Side-chain swaps in a nanobody against a fungal Sen15 protein

The target is a tRNA-splicing endonuclease subunit Sen15 domain-containing protein from Agaricomycetes incertae sedis.

Target sequence: MCFFPQYTILSPYLARYPRSAGVIYQTYNDLLLAQQWSELEVVDLSFCQRVGFRGVRPEMDTRSYVVPCSLAEVLSMSWMQSAFEAFGEPQELYLAITSDDSSLVYYKLSLGMTKPPV

Starting nanobody, numbered sequentially along the chain: QVQLVETGGGLVQPGGSLRLSCTASGFKFSFSKMYWVRQAPGKGLEWLSEISGDGGSTSYADSVKGRFTISRDNAKNTLYLQMNSLQPDDTAVYFCAKQGVYLIGSPPPNGYWGQGTQVTVSS

A model of the two together, with the target as the first chain:
Amino acid sequence: MCFFPQYTILSPYLARYPRSAGVIYQTYNDLLLAQQWSELEVVDLSFCQRVGFRGVRPEMDTRSYVVPCSLAEVLSMSWMQSAFEAFGEPQELYLAITSDDSSLVYYKLSLGMTKPPV
Amino acid sequence: QVQLVETGGGLVQPGGSLRLSCTASGFKFSFSKMYWVRQAPGKGLEWLSEISGDGGSTSYADSVKGRFTISRDNAKNTLYLQMNSLQPDDTAVYFCAKQGVYLIGSPPPNGYWGQGTQVTVSS
């Protein structure tokens, strides 16, 4: 019997992605329990051997998107581009980075370029 | 790896038409906003048009509105620019471009660009 209900929801993904299990678990709990996101859904991101999350932040009415990562990972531009593609190229994506001391920091990413003048 | 290849440039008389193509690979084309930009000889870059990933939203610079039409065929991973009523001032290298990922708070990146295709409008 799972001690925490969120463990039952996550356990197939934690088994599927053992290298990312820690960051997946920590990020999900932070979004659900600490930040109190609603309508939180798990999104399979097989291209980078993890899951991501989408949900509604408190006091917001639009969806936000999160990809859990370890600080020890090397992230490429193509990796981050694939993350955006997996969510259908939202305007913004949060990268949730955990460190060895279990601290969790969110970085906001966007798609863009320096546009030439009209 | 993102690759963009423009084709369809050439020499055309004033009032003529050309259709440029941009073949894309290395990313999910149907999800990506795409751009057309040009650079006239001795001039800076000029944004011309953009189109959403699904093709449902387009916008144009005033200088080309009504003459140029951006479109895409997501089944062929190809972006198009139909150019009508071409004038000598339209002479330029034409590039297709794609946005890059950046951290909010930092300057936006230069993006991904093709090599360009030359369009020359001469009488």

All structures and binding outcomes here are computer predictions, not measurements.

The first variant, L103E in the binder's CDR3 loop, is a poorer predicted binder than the start. It trades a hydrophobic side chain for a negative charge, but neither design can be placed reliably on the target, so contacts cannot explain the drop. The start remains the working design.

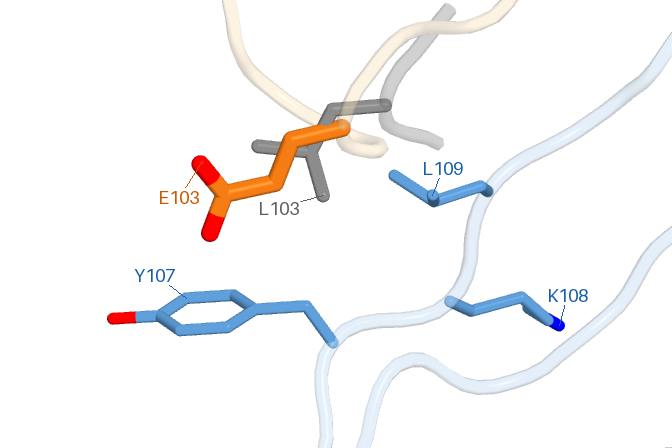
L103E, with the old side chain in gray, the new one in orange, and target residues Tyr107, Lys108 and Leu109 in blue. Only one of the repeated predictions is pictured each time, with dashes for its possible hydrogen bonds; the description keeps to bonds found in a majority of the models.

With F31L/G100S, computed binding goes down. CDR1 loses an aromatic ring, and a flexible CDR3 glycine gains a small polar side chain. The binding pose is still uncertain, and either swap could be responsible.

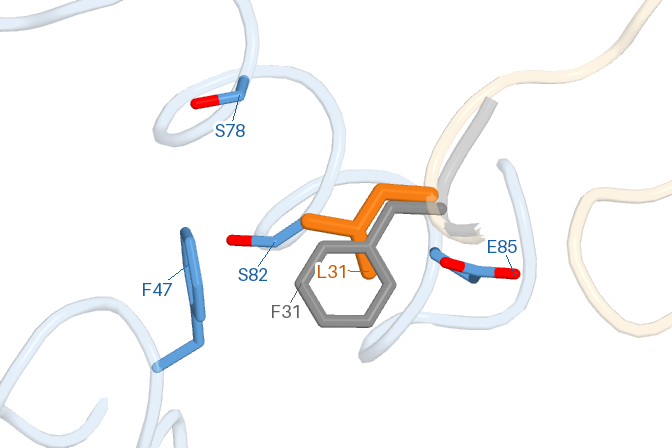
F31L near target Phe47, Ser78, Ser82 and Glu85, with the old binder laid onto the new pose.

Y102T, in CDR3, is expected to hurt. Threonine keeps a hydroxyl group but lacks tyrosine's broad ring. The ring may matter, though there is no trustworthy pose to show how.

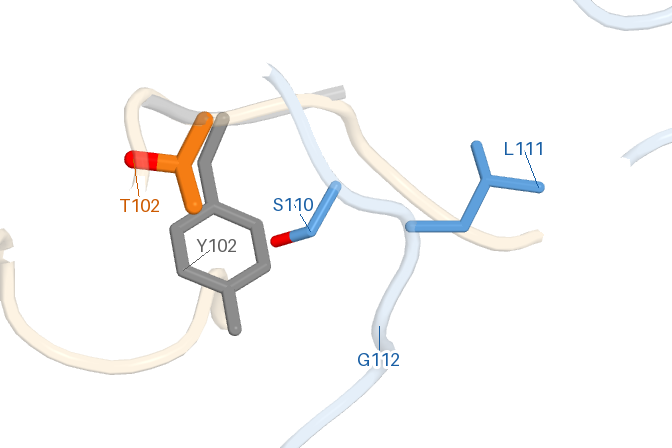
Y102T beside target Ser110, Leu111 and Gly112.

The CDR3 pair V101I/I104Q is predicted to stabilize the complex, and this variant becomes the working design. The nanobody now has a credible pose. Its Ile101 sits against the target's helical residues Met77, Met80, Gln81 and Phe84, along with Leu109 on a target strand. Binder Gln104 rests on target Lys108, and their backbones share a hydrogen bond.

Isoleucine's extra carbon may fill that largely hydrophobic patch better than valine, while polar glutamine is a reasonable neighbor for lysine. Because the swaps arrive together, neither can take the credit alone.

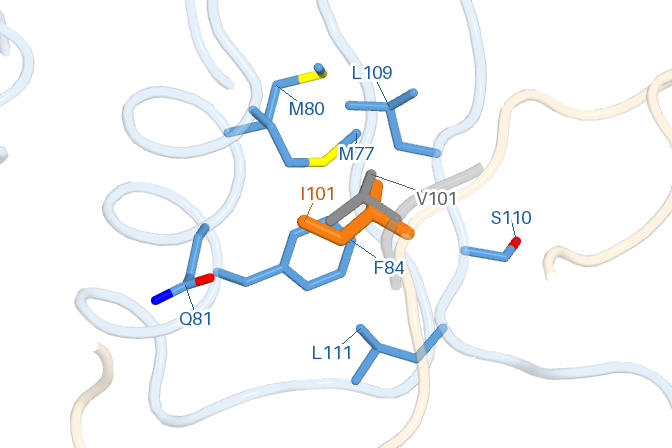
V101I among target Met77, Met80, Gln81, Phe84 and Leu109.

F31I/Y102T makes a far poorer predicted binder. In the working design, Phe31 lies against target Glu85, Gly88 and Glu89. Binder Tyr102 covers the target strand from Ser110 to Gly112 and forms a backbone hydrogen bond with Ser110. With both rings gone, the pose becomes unreliable. Y102T is a plausible culprit, since it lowers computed binding by itself in the starting design, but the share due to F31I is unknown.

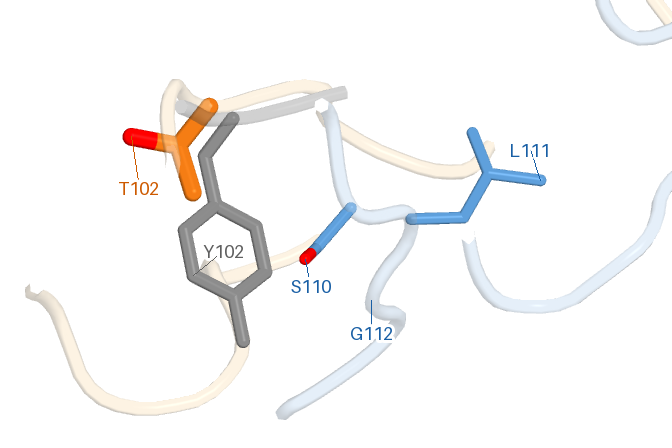
The Y102T swap with target Ser110, Leu111 and Gly112.

Computed binding falls sharply with P108H. The binder's Pro108, in CDR3, touches target loop residues Met113 and Thr114, whereas the histidine variant has no dependable placement. Proline's rigid ring may hold CDR3 in shape, or histidine may be too bulky for this spot.

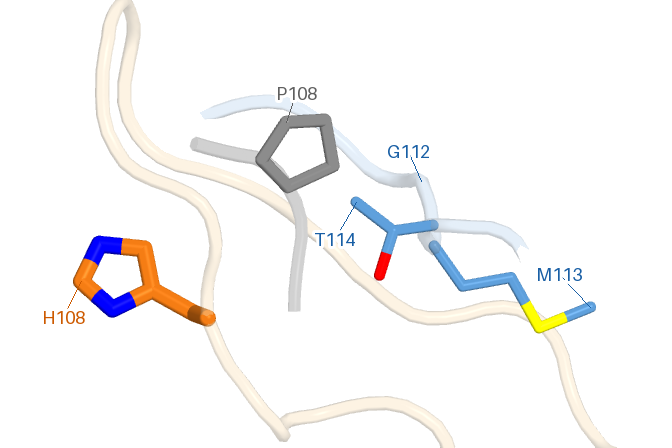
P108H near target Gly112, Met113 and Thr114, with the variant laid onto the earlier design's pose.

Y102P is predicted to destabilize the complex severely, leaving no convincing pose. Proline cannot reproduce tyrosine's coverage of target Ser110, Leu111 and Gly112. It also lacks an amide hydrogen and restricts the backbone, so it probably disrupts the strand-like pairing with Ser110.

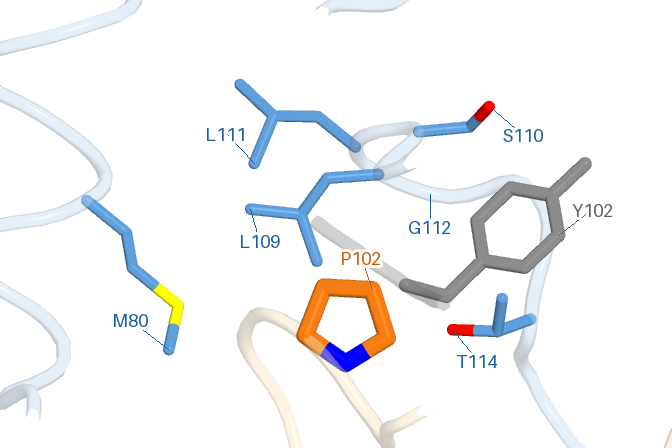
Y102P with target Met80, Leu109 through Gly112, and Thr114.

K28I, in CDR1, gives a better predicted binder and is carried forward. Both lysine and isoleucine touch target Glu85 and hydrogen-bond to it through the binder backbone, so the local contacts do not explain the gain. Despite its opposite charge, the lysine makes no modelled salt bridge with Glu85, which may be why it is dispensable.

Farther away, binder Glu50 gains a salt bridge with target Lys115, and binder Val37 replaces Trp113 against target Pro116. Target Thr114 now hydrogen-bonds to the backbone of binder Pro108, losing its bonds to Pro109 and Asn110.

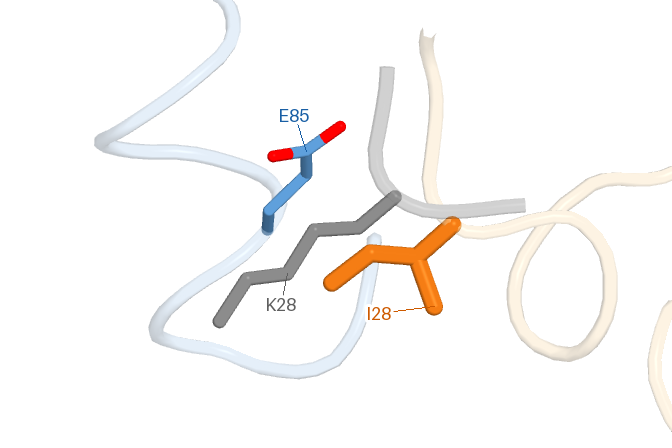
K28I next to target Glu85.

The double swap Q99H/G111I in CDR3 is expected to hurt badly. Binder Gln99 lies across target Leu111, Gly112 and Met113, while binder Gly111 only grazes Met113. The variant cannot be positioned with confidence. A ring at one site and a branched chain at the other could crowd the loop, but their effects cannot be separated.

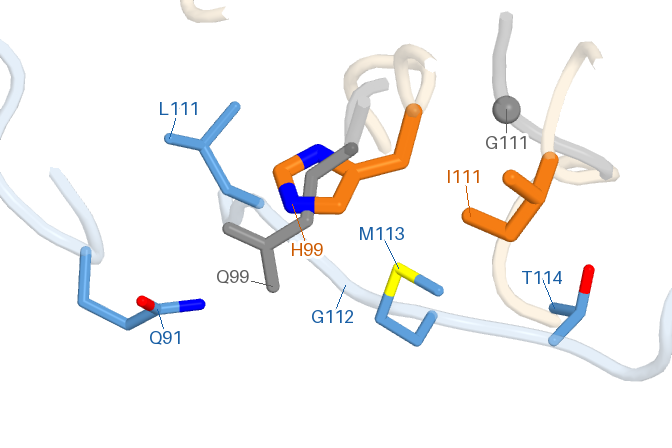
Q99H/G111I with target Gln91 and Leu111 through Thr114.

Q99R lowers computed binding. Arginine touches the same target residues as glutamine, but contacts shift around it. The backbone of binder Lys33 gains a hydrogen bond to target Glu89, and framework residues Leu45 and Phe95 meet target Lys115. Meanwhile, binder Gly26 loses its hydrogen bond to target Gln81, and binder Phe31 leaves target Gly88 and Glu89. The longer, charged side chain may fit only at some cost to CDR1.

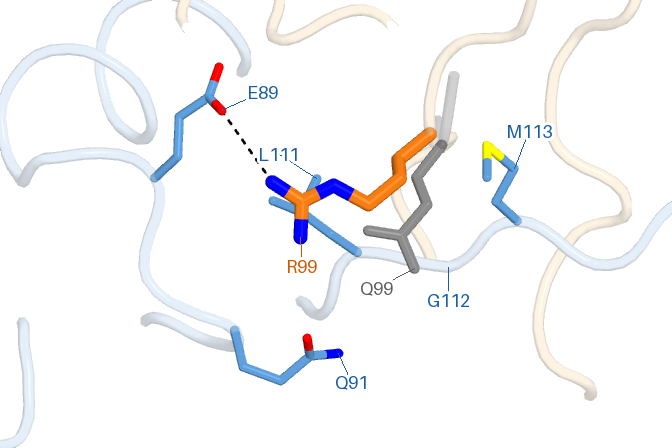
Q99R among target Glu89, Gln91, Leu111, Gly112 and Met113.

The I28N variant is a poorer predicted binder than the working design. Asparagine keeps both the packing and the backbone hydrogen bond with target Glu85, though binder Val37 loses touch with target Pro116. Isoleucine's advantage over both lysine and asparagine suggests a preference for a hydrophobic or beta-branched residue, perhaps through its effect on the shape of CDR1.

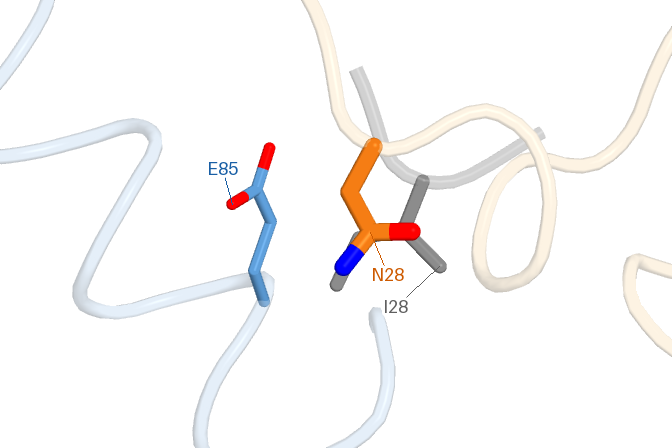
I28N next to target Glu85.

With Q99T, computed binding goes down steeply. Threonine still reaches target Leu111, Gly112 and Met113, but CDR1 is rearranged. Binder Gly26 and Ile28 lose their backbone hydrogen bonds to target Gln81 and Glu85. Ile28 moves onto target Phe47 and Ser78, and binder Phe31 also meets Phe47. As with arginine, the damage seems to be indirect, suggesting that glutamine's length and neutral amide help seat the whole nanobody.

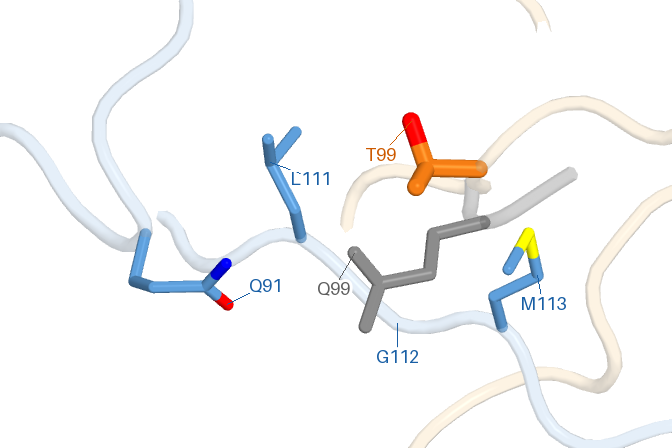
Q99T with target Gln91, Leu111, Gly112 and Met113.

F31V is expected to help, and it joins the working design. Valine touches target Glu85, Gly88 and Glu89 just as phenylalanine does, so this acidic surface apparently has no need for a large ring. Elsewhere, target Lys115 trades binder Trp47 for Leu45 and Trp113, and target Pro116 trades binder Val37 and Leu45 for Asn110. The smaller side chain may let the nanobody settle more comfortably.

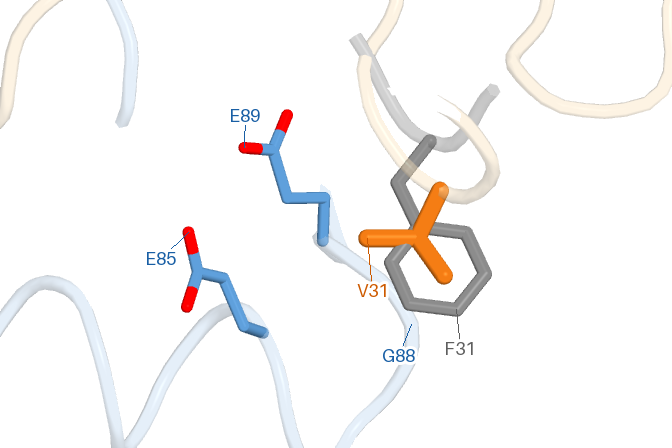
F31V beside target Glu85, Gly88 and Glu89.

I101L is predicted to destabilize the complex greatly. Leucine keeps the contacts with target Met77, Met80, Gln81 and Phe84, but on the target strand it touches Leu111 instead of Leu109. Binder Asn110 gives way to Leu45 at target Pro116, and binder Trp113 leaves target Lys115. Leucine and isoleucine are the same size and differ in where they branch, so this patch appears to select for shape as well as hydrophobicity.

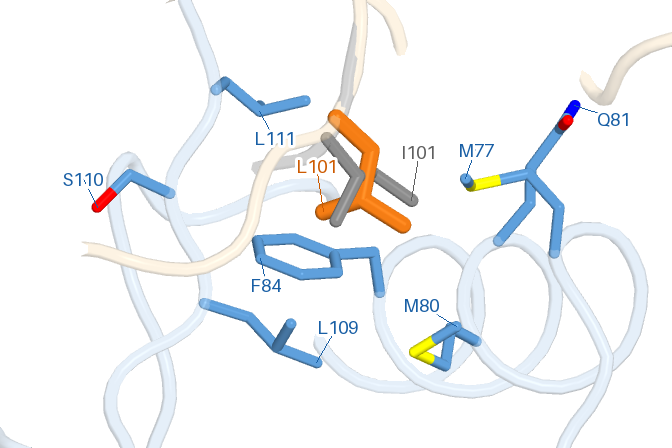
I101L among target Met77, Met80, Gln81, Phe84, Leu109 and Leu111.

G100V yields a much poorer predicted binder. The binder's Gly100 makes a backbone-to-backbone hydrogen bond with target Gly112, and with valine there the pose is no longer reliable. Such a close approach probably leaves little room for a side chain. That would also fit the earlier F31L/G100S result, although the serine is not isolated there.

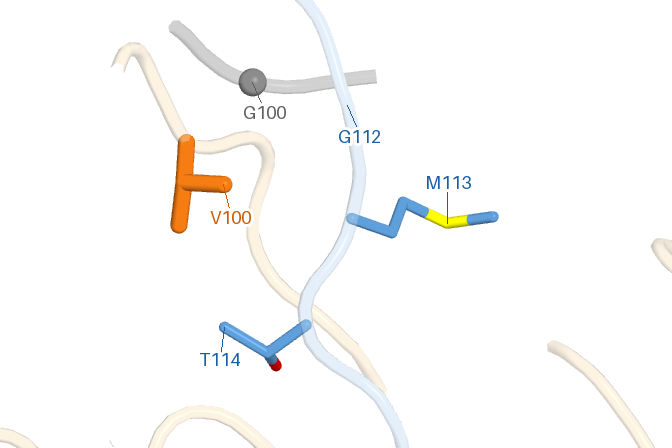
G100V with target Gly112, Met113 and Thr114.

Y102K is expected to hurt. Lysine preserves the backbone hydrogen bond with target Ser110 but loses tyrosine's packing along Ser110, Leu111 and Gly112. Binder Ile101 and Leu103 also lose contact with target Leu109, and new hydrogen bonds from binder Gln104 to target Tyr107 and Lys108 do not make up the difference. Taken with threonine and proline, this suggests that the ring contributes beyond the backbone pairing.

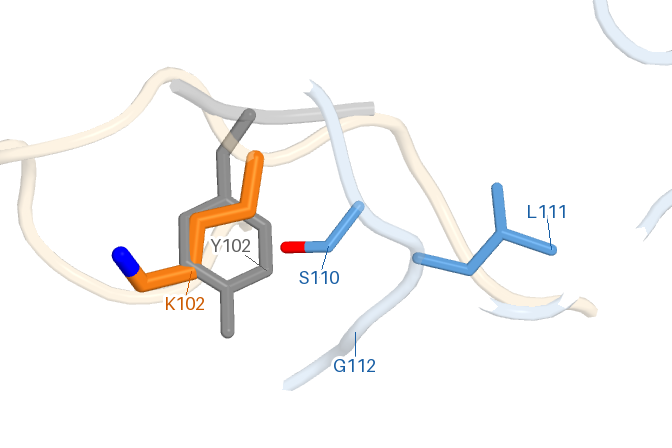
Y102K beside target Ser110, Leu111 and Gly112.

The best design of the series carries K28I/F31V/V101I/I104Q. It is a far better predicted binder than the start, and its interface is modelled with moderate confidence.

Final sequence: QVQLVETGGGLVQPGGSLRLSCTASGFIFSVSKMYWVRQAPGKGLEWLSEISGDGGSTSYADSVKGRFTISRDNAKNTLYLQMNSLQPDDTAVYFCAKQGIYLQGSPPPNGYWGQGTQVTVSS

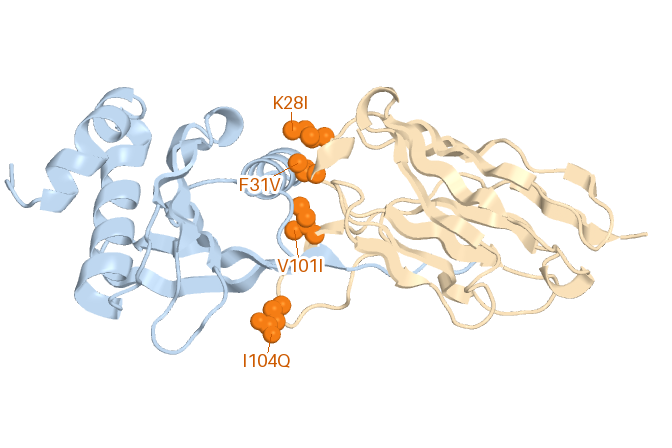
The whole final complex, with the target in pale blue, the binder in pale orange, and side chains that differ from the start as orange spheres.

The predictions favor a CDR3 that runs along the target's strand, with binder Gly100, Tyr102 and Gln104 pairing backbone to backbone with target Gly112, Ser110 and Lys108, respectively. Along this stretch they prefer glutamine at 99, glycine at 100, isoleucine at 101 in the hydrophobic patch between helix and strand, and tyrosine's ring at 102. Binder Leu103 offers a hydrophobic surface to target Tyr107 and Leu109, and binder Pro108 rests on target Met113. Gln104 adds a further hydrogen bond to Lys108, though its benefit is never tested alone.

In CDR1, the predictions favor aliphatic, beta-branched residues: Ile28 and Val31, both against target Glu85. The final model also has binder Ser32 hydrogen-bonding to target Glu89 and binder Lys98 forming a salt bridge with it, but neither position is varied. For computed binding, the changes to avoid are replacing Gln99 or Pro108, adding bulk at 100, moving the branch point at 101, removing the ring or blocking the backbone at 102, placing a negative charge at 103, and making position 28 polar.